# Substitutions in a nanobody against a Meloidogyne TDP-43 N-terminal domain-containing protein

Target, the TAR DNA-binding protein 43 N-terminal domain-containing protein from Meloidogyne (possibly one domain of it): MSEQRFVKVREDGEIVAVPLSPTGELSLHMLKIAFPRAYGLKYTDQIVPTRPNPSKYLVYFDGKEFFSDPIAGWNGIFEVMCTPPPPSPPRRPMSGILS

Starting nanobody, numbered sequentially like the target: QVQLQESGGGLVQAGGSLRLSCAASGRSFRSLLMGWYRQAPGKERELVATIFSRGPTYYADSVRGRFTIARDNAKNTVYLQMNSLNPEDTAVYYCNAFVLFSDSDDSSQYWGQGTQVTVSS

Co-folded model of the target and the binder:
Amino acid sequence: MSEQRFVKVREDGEIVAVPLSPTGELSLHMLKIAFPRAYGLKYTDQIVPTRPNPSKYLVYFDGKEFFSDPIAGWNGIFEVMCTPPPPSPPRRPMSGILS
Amino acid sequence: QVQLQESGGGLVQAGGSLRLSCAASGRSFRSLLMGWYRQAPGKERELVATIFSRGPTYYADSVRGRFTIARDNAKNTVYLQMNSLNPEDTAVYYCNAFVLFSDSDDSSQYWGQGTQVTVSS
């Protein structure tokens, strides 16, 4: 039936789901579609409650494309790490609106 | 629970177009992610297109530029507009929704029963 897996990711209180690859990794490319400024992924207190300062723990990233092998799997909610927004240039029209 | 119902499949000539619909009904929910998958005979199911709750869309390389996913939140319905179809697009197309009920950390995934798309040469 279904073998698709997802990860729940949060930024500023908003939860978004991102599909995992067929082999169970989270692609940085896919994460950046949901969060264009994403560069990393970290555990939340809810995911790693037994570790000291769990909000400091990064999910393993292979340096190229994939996040993999998180402690305790992909259950729960992860926090996305994003660069700051770029400086405010002249505004551009929004596009890609849902119909 | 939640039910997903696909429609819009059928037989079409190469170069033609179809529009698939997937209507969600049942228990009230917030959709975290909705998408379309397809499975051709003898192949594994593959992600075709997905639309994130924030609005961005993803397309598989094989369909980029030809297919468009869109969502109507008022109707809890997702659409897949398929243009310039070719025989390699022949497959059963499945709707998928990943949902959250209330403020739970738990989530549920639902699949439709599938709709056949057949593209003749």
């Amino acid at each position: 039936m279904s073998e698709q897996r997802f990860v729940k990711v949060r930024e500023d209180g908003e939860i978004v789901a991102v599909p995992l690859s067929p082999t169970g990794e989270l692609s940085l490319h896919m994460l950046k579609i949901a969060f264009p400024r994403a560069y990393g992924l970290k555990y939340t207190d809810q995911i790693v409650p037994t570790r000291p300062n769990p909000s400091k723990y990064l999910v393993y990233f292979d340096g190229k494309e994939f996040f993999s092998d998180p402690i305790a799997g992909w259950n729960g909610i992860f926090e996305v790490m994003c660069t700051p927004p770029p400086p405010s240039p002249p505004r551009r029209p929004m596009s890609g609106i849902l119909s | 629970q939640v039910q997903l119902q696909e429609s819009g499949g059928g037989l079409v000539q190469a170069g033609g177009s179809l529009r698939l619909s997937c209507a969600a009904s049942g228990r009230s929910f917030r959709s975290l992610l909705m998408g379309w998958y397809r499975q051709a005979p003898g192949k594994e199911r593959e992600l075709v297109a997905t639309i994130f709750s924030r609005g961005p869309t993803y397309y598989a390389d094989s369909v980029r530029g030809r297919f468009t996913i869109a969502r109507d939140n008022a109707k809890n319905t997702v659409y897949l507009q398929m243009n310039s179809l070719n025989p390699e697009d022949t497959a059963v197309y499945y709707c998928n929704a990943f949902v959250l009920f209330s403020d739970s950390d738990d989530s549920s995934q639902y699949w439709g029963q599938g709709t056949q798309v057949t593209v003749s040469s």

All structures and binding effects here were computed, and experiments might show something different.

## 1. T57W and S107Y

The nanobody's T57, in CDR2, grazed target I33, and its S107, in CDR3, grazed target K8. With both substituted, predicted binding was far weaker than for the parent, the starting design. No reliable pose emerged. Either aromatic ring may have crowded the edge of the interface.

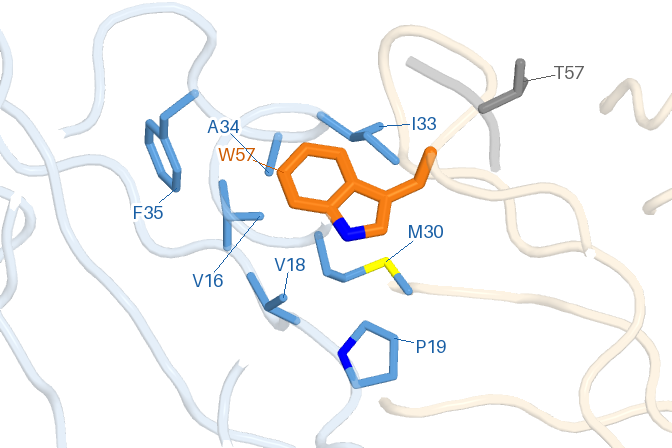
T57W laid onto the parent's pose near target M30, I33 and A34, with the old side chain gray, the new one orange and target residues blue. Only one of the repeated predictions is pictured each time, with dashes for its possible hydrogen bonds; the text counts only contacts that most of the models share.

## 2. R54V and Y58V

In CDR2, R54 formed salt bridges with target E11 and E14 and packed against E14, V16 and F35, while Y58 lay on target helix residues M30 and I33. Predicted binding became much weaker, and the pose was uncertain. Valine has neither arginine's charge nor tyrosine's broad face, so either loss could have been responsible.

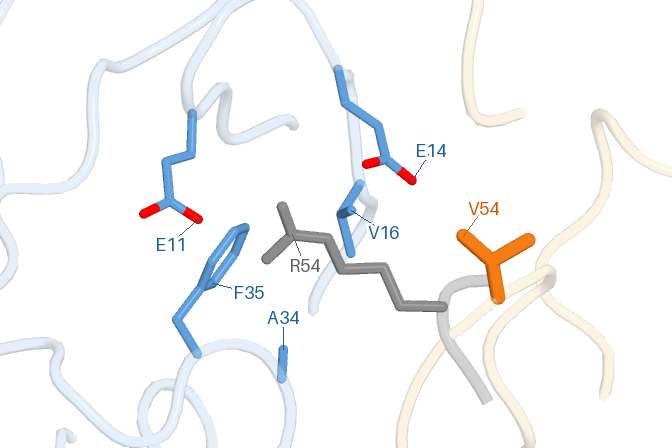
R54V laid onto the parent's pose beside target E11, E14, V16 and F35.

## 3. G55W

G55 in CDR2 had no lasting contact with the target. Tryptophan here gave far weaker predicted binding and no dependable pose. The loop may have needed glycine's backbone freedom or its small size.

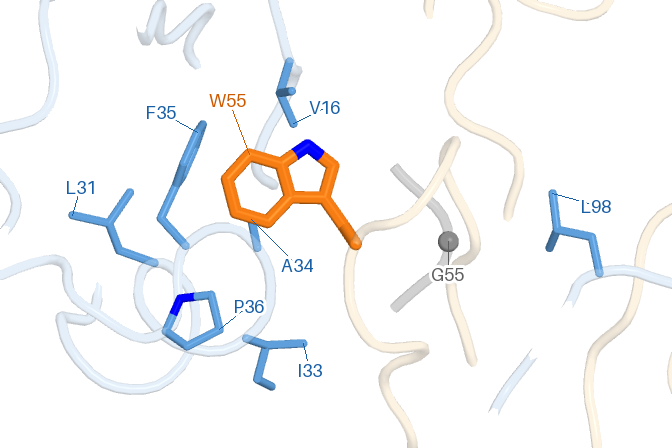
G55W laid onto the parent's pose near target I33, A34 and F35.

## 4. Y58V and D105E

Y58 covered target M30 and I33, and D105 in CDR3 only brushed target K8. This candidate was predicted to bind much more weakly and could not be placed reliably. Y58V had now appeared in two large setbacks, suggesting that the ring mattered, although it was never tested alone.

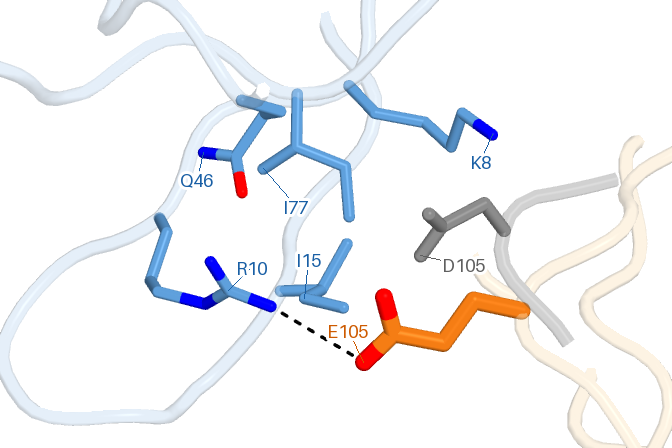
D105E near target K8, R10 and I77.

## 5. F52I

F52 in CDR2 reached target V18 and P19 as well as M30, I33 and A34 on the helix. Isoleucine left predicted binding far weaker, with an uncertain pose. Although hydrophobic, its shorter, branched side chain probably could not span strand and helix as the ring did.

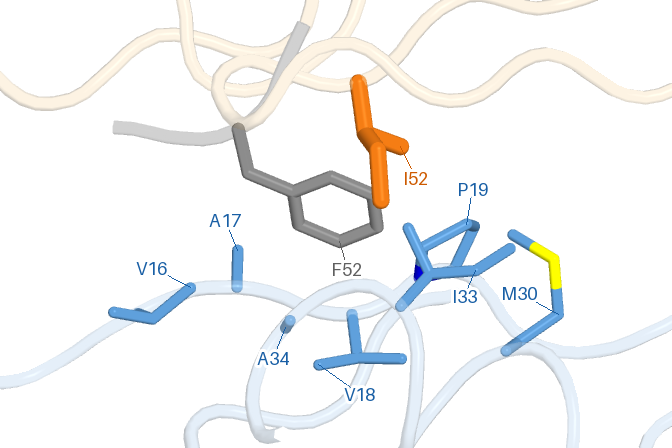
F52I beside target V18, P19, M30, I33 and A34.

## 6. F98L

F98 in CDR3 rested on the target strand residues F6, K8 and A17. Predicted binding was essentially unchanged, and the parent was retained. Leucine kept only the contact with F6, suggesting that the ring's wider reach added little.

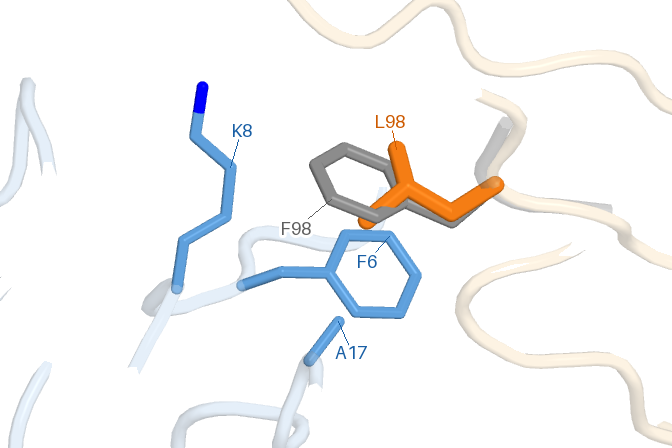
F98L beside target F6, K8 and A17.

## 7. G55T

The nanobody's G55, which made no steady target contact, became threonine. Much weaker predicted binding followed, without a trustworthy pose. Since a modest side chain fared like tryptophan, a glycine-dependent turn in CDR2 seemed a plausible explanation.

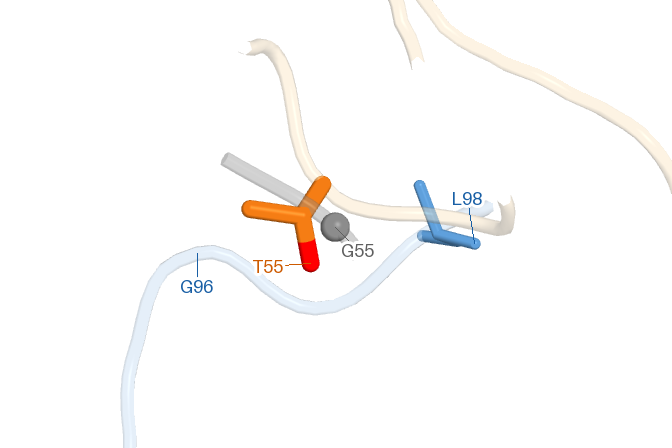
G55T laid onto the parent's pose near target G96 and L98.

## 8. F52K

Lysine replaced the nanobody's F52, which touched target V18, P19, M30, I33 and A34. The prediction was for far weaker binding, and no pose was convincing. Besides removing the ring, the substitution probably put a charge against a nonpolar patch that offered it no partner.

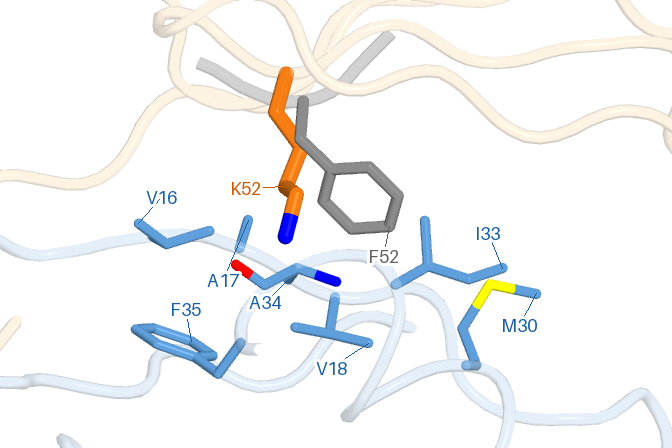
F52K laid onto the parent's pose near target V18, M30, I33 and A34.

## 9. I51M and S53L

These CDR2 residues flanked F52: I51 had no steady target contact, and S53 lightly touched target I15 and V16. Together the substitutions made predicted binding much weaker and the pose unreliable. Leucine may have crowded the target strand, or methionine may have shifted the loop.

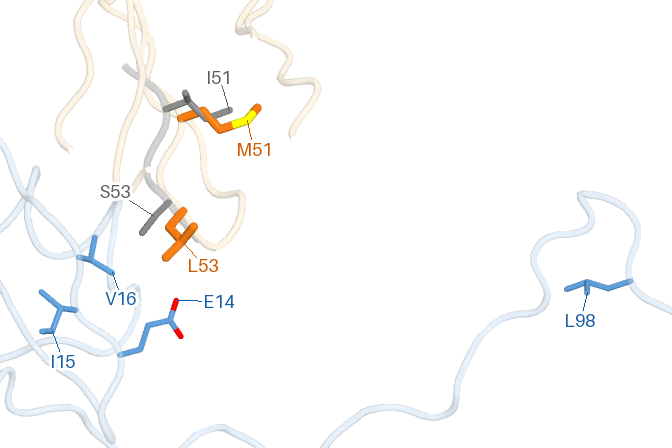
S53L and I51M near target E14, I15 and V16.

## 10. L100I and F101W

Neither L100 nor F101, both in CDR3, held a steady contact with the target. Predicted binding was stronger, and this candidate became the parent.

I100 packed on target K8 and I15, while W101 still made no lasting contact. Elsewhere, the nanobody's D105 gained packing on target I77, its L32 left target A17, and its L33 left target P19. Isoleucine's new contacts offered a likely explanation, but tryptophan could have helped by reshaping the loop, and the two were never separated.

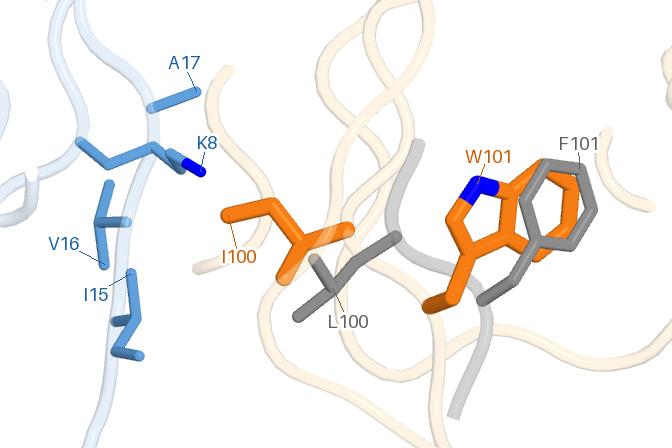
L100I and F101W near target K8, I15, V16 and A17.

## 11. F52M

In the new parent, F52 still lay across target V18, P19, M30, I33 and A34. With methionine, predicted binding was far weaker and the pose unresolved. A flexible nonpolar chain did no better than isoleucine or lysine, which pointed to a need for the flat, rigid ring.

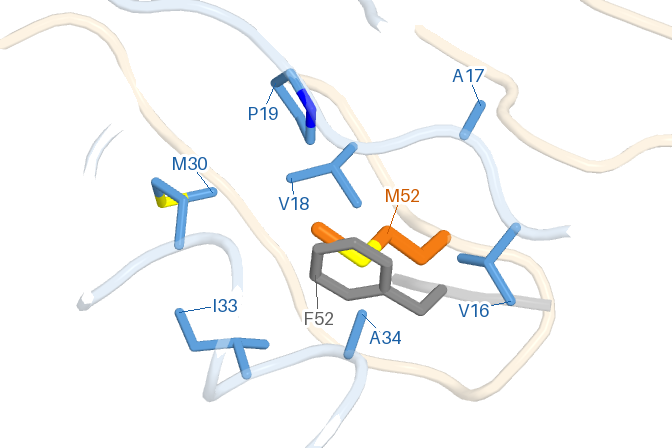
F52M beside target V18, P19, M30, I33 and A34.

## 12. L33F

The nanobody's L33, in CDR1, packed on target F6 and A17. Phenylalanine made predicted binding weaker, so it was not kept.

F33 touched target F6 and P19 but not A17. Neighboring L32 gained packing on target I15 and A17 and a backbone hydrogen bond with A17. However, R54 lost its salt bridge to target E14, and I100 lost target K8 and I15. The larger ring seemed to have shifted the nanobody at the expense of the other two loops.

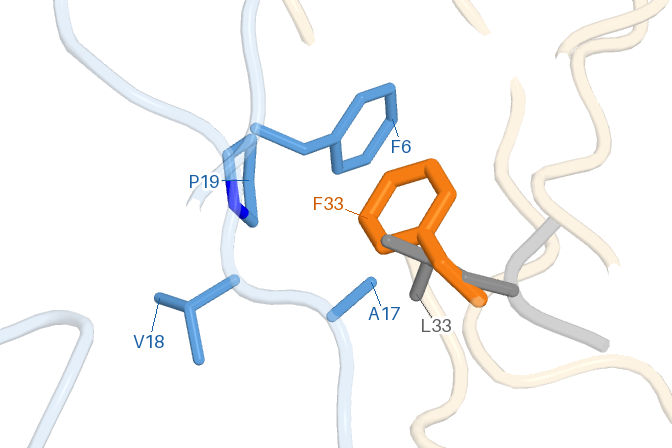
L33F beside target F6, A17 and P19.

## 13. L33R and D105E

The parent's L33 lay on target F6 and A17, while its D105 packed on target I77 and hydrogen-bonded through its backbone to target K8. This pair was predicted to bind far more weakly, with no reliable pose. A long, charged arginine probably suited the nonpolar surface poorly, but D105E, present in candidate 4 too, could also have contributed.

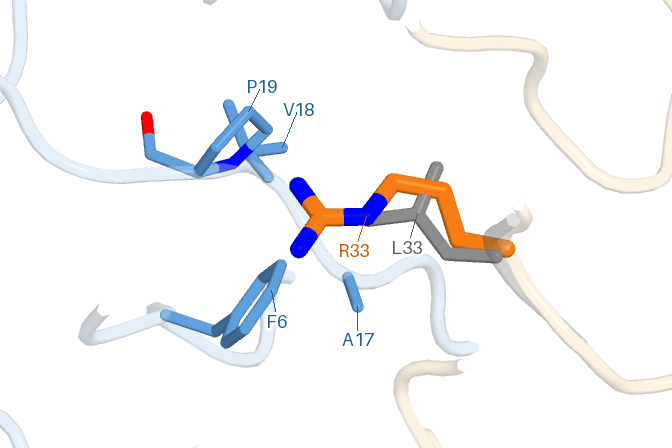
L33R laid onto the parent's pose near target F6, A17 and P19.

## 14. D105W and S107R

In CDR3, D105 made its backbone hydrogen bond to target K8 and touched target I77, and S107 both hydrogen-bonded to and packed on K8. Predicted binding came out much weaker, and the pose was uncertain. Arginine may have repelled the lysine, or tryptophan may have lacked room.

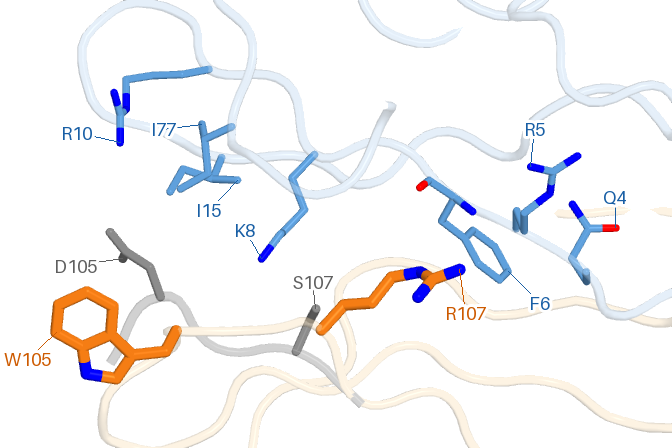
D105W and S107R laid onto the parent's pose near target K8, R10 and I77.

## 15. F52M and N96K

The nanobody's F52 bridged target V18 and P19 to the helix, while N96, at the base of CDR3, just brushed target F6. The result was far weaker predicted binding without a credible pose. F52M alone had done the same, so lysine offered no rescue and its own effect remained unknown.

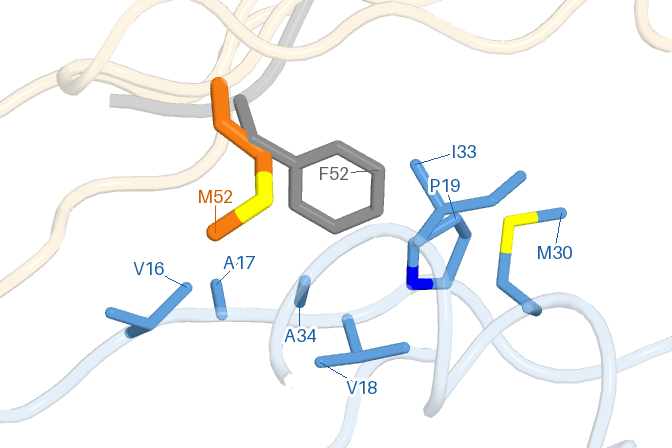
F52M laid onto the parent's pose near target V18, P19, M30 and I33.

## 16. D105G

The nanobody's D105 touched target I77 and used its backbone to hydrogen-bond to target K8. Removing the side chain gave stronger predicted binding, and the candidate became the parent.

G105 kept the hydrogen bond but lost I77, and both I100 and S107 stopped packing on K8. These contacts did not explain the gain. Glycine may have let the loop adopt a less strained shape.

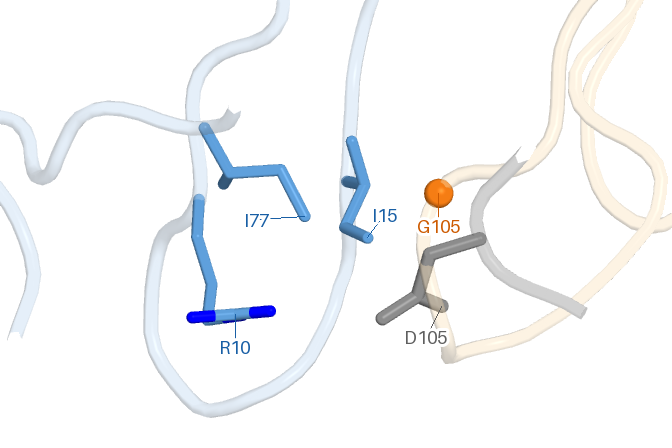
D105G near target R10, I15 and I77.

## 17. L33T

Threonine replaced the CDR1 residue L33, which packed on target F6 and A17. Predicted binding was stronger than the parent's, and the substitution was kept.

T33 gave up F6 but still packed on A17 and now hydrogen-bonded to its backbone. The nanobody's F52 gained target V16 as R54 lost it, Y58 gained target H29, and I100 regained target K8. A small hydroxyl-bearing residue probably fitted the strand's exposed backbone better than leucine or phenylalanine could.

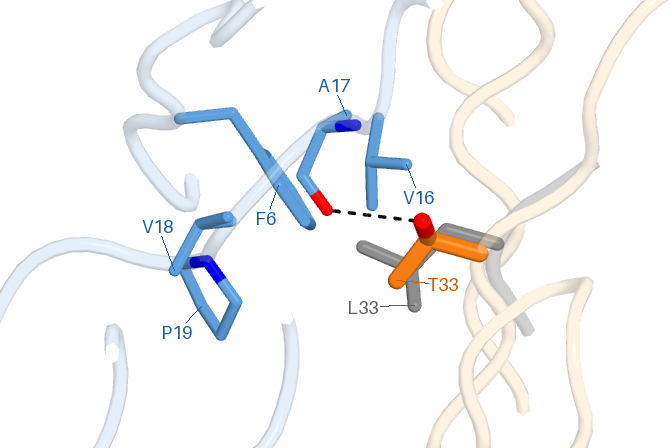
L33T beside target F6, V16, A17 and V18.

## The resulting design and the target's preferences

Candidate 17 was the best overall, carrying L33T, L100I, F101W and D105G. Its predicted binding was far stronger than the starting design's, and its interface was modelled with confidence.

Final sequence: QVQLQESGGGLVQAGGSLRLSCAASGRSFRSLTMGWYRQAPGKERELVATIFSRGPTYYADSVRGRFTIARDNAKNTVYLQMNSLNPEDTAVYYCNAFVIWSDSGDSSQYWGQGTQVTVSS

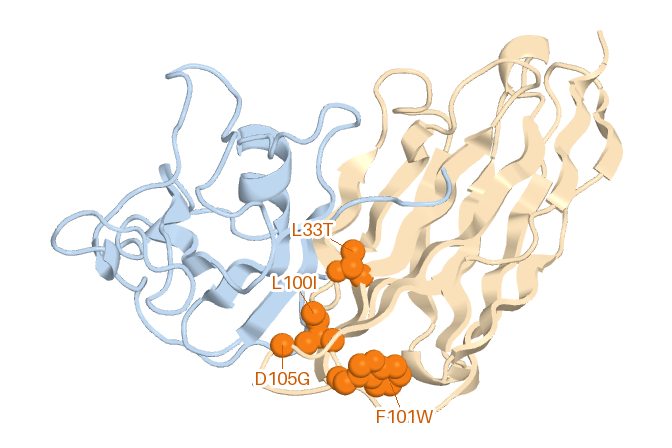
The final complex, with the target pale blue, the nanobody pale orange and the side chains that differ from the start as orange spheres.

The predictions favored an aromatic ring at nanobody position 52, spanning target V16, V18, P19, M30, I33 and A34. They also favored keeping G55. Y58 on the target helix and R54 paired with target E14 looked worth preserving, although neither was substituted alone.

Along the target's strands, the predictions favored small polar residues, with the nanobody's T33 bonding to the backbone of target A17, as S31 did to that of I15. Around target K8, the favored CDR3 combined nonpolar I100 with hydrogen bonds from S107 and the G105 backbone. Position 98 accepted either phenylalanine or leucine against target F6. The nanobody's Y37, Q109 and W111 met target Q4, but were never varied.

The substitutions to avoid, by these predictions, were isoleucine, methionine or lysine at 52, threonine or tryptophan at 55, and phenylalanine at 33. Arginine at 33 and larger residues at 53, 57, 105 and 107 were also suspect, on evidence from paired substitutions only.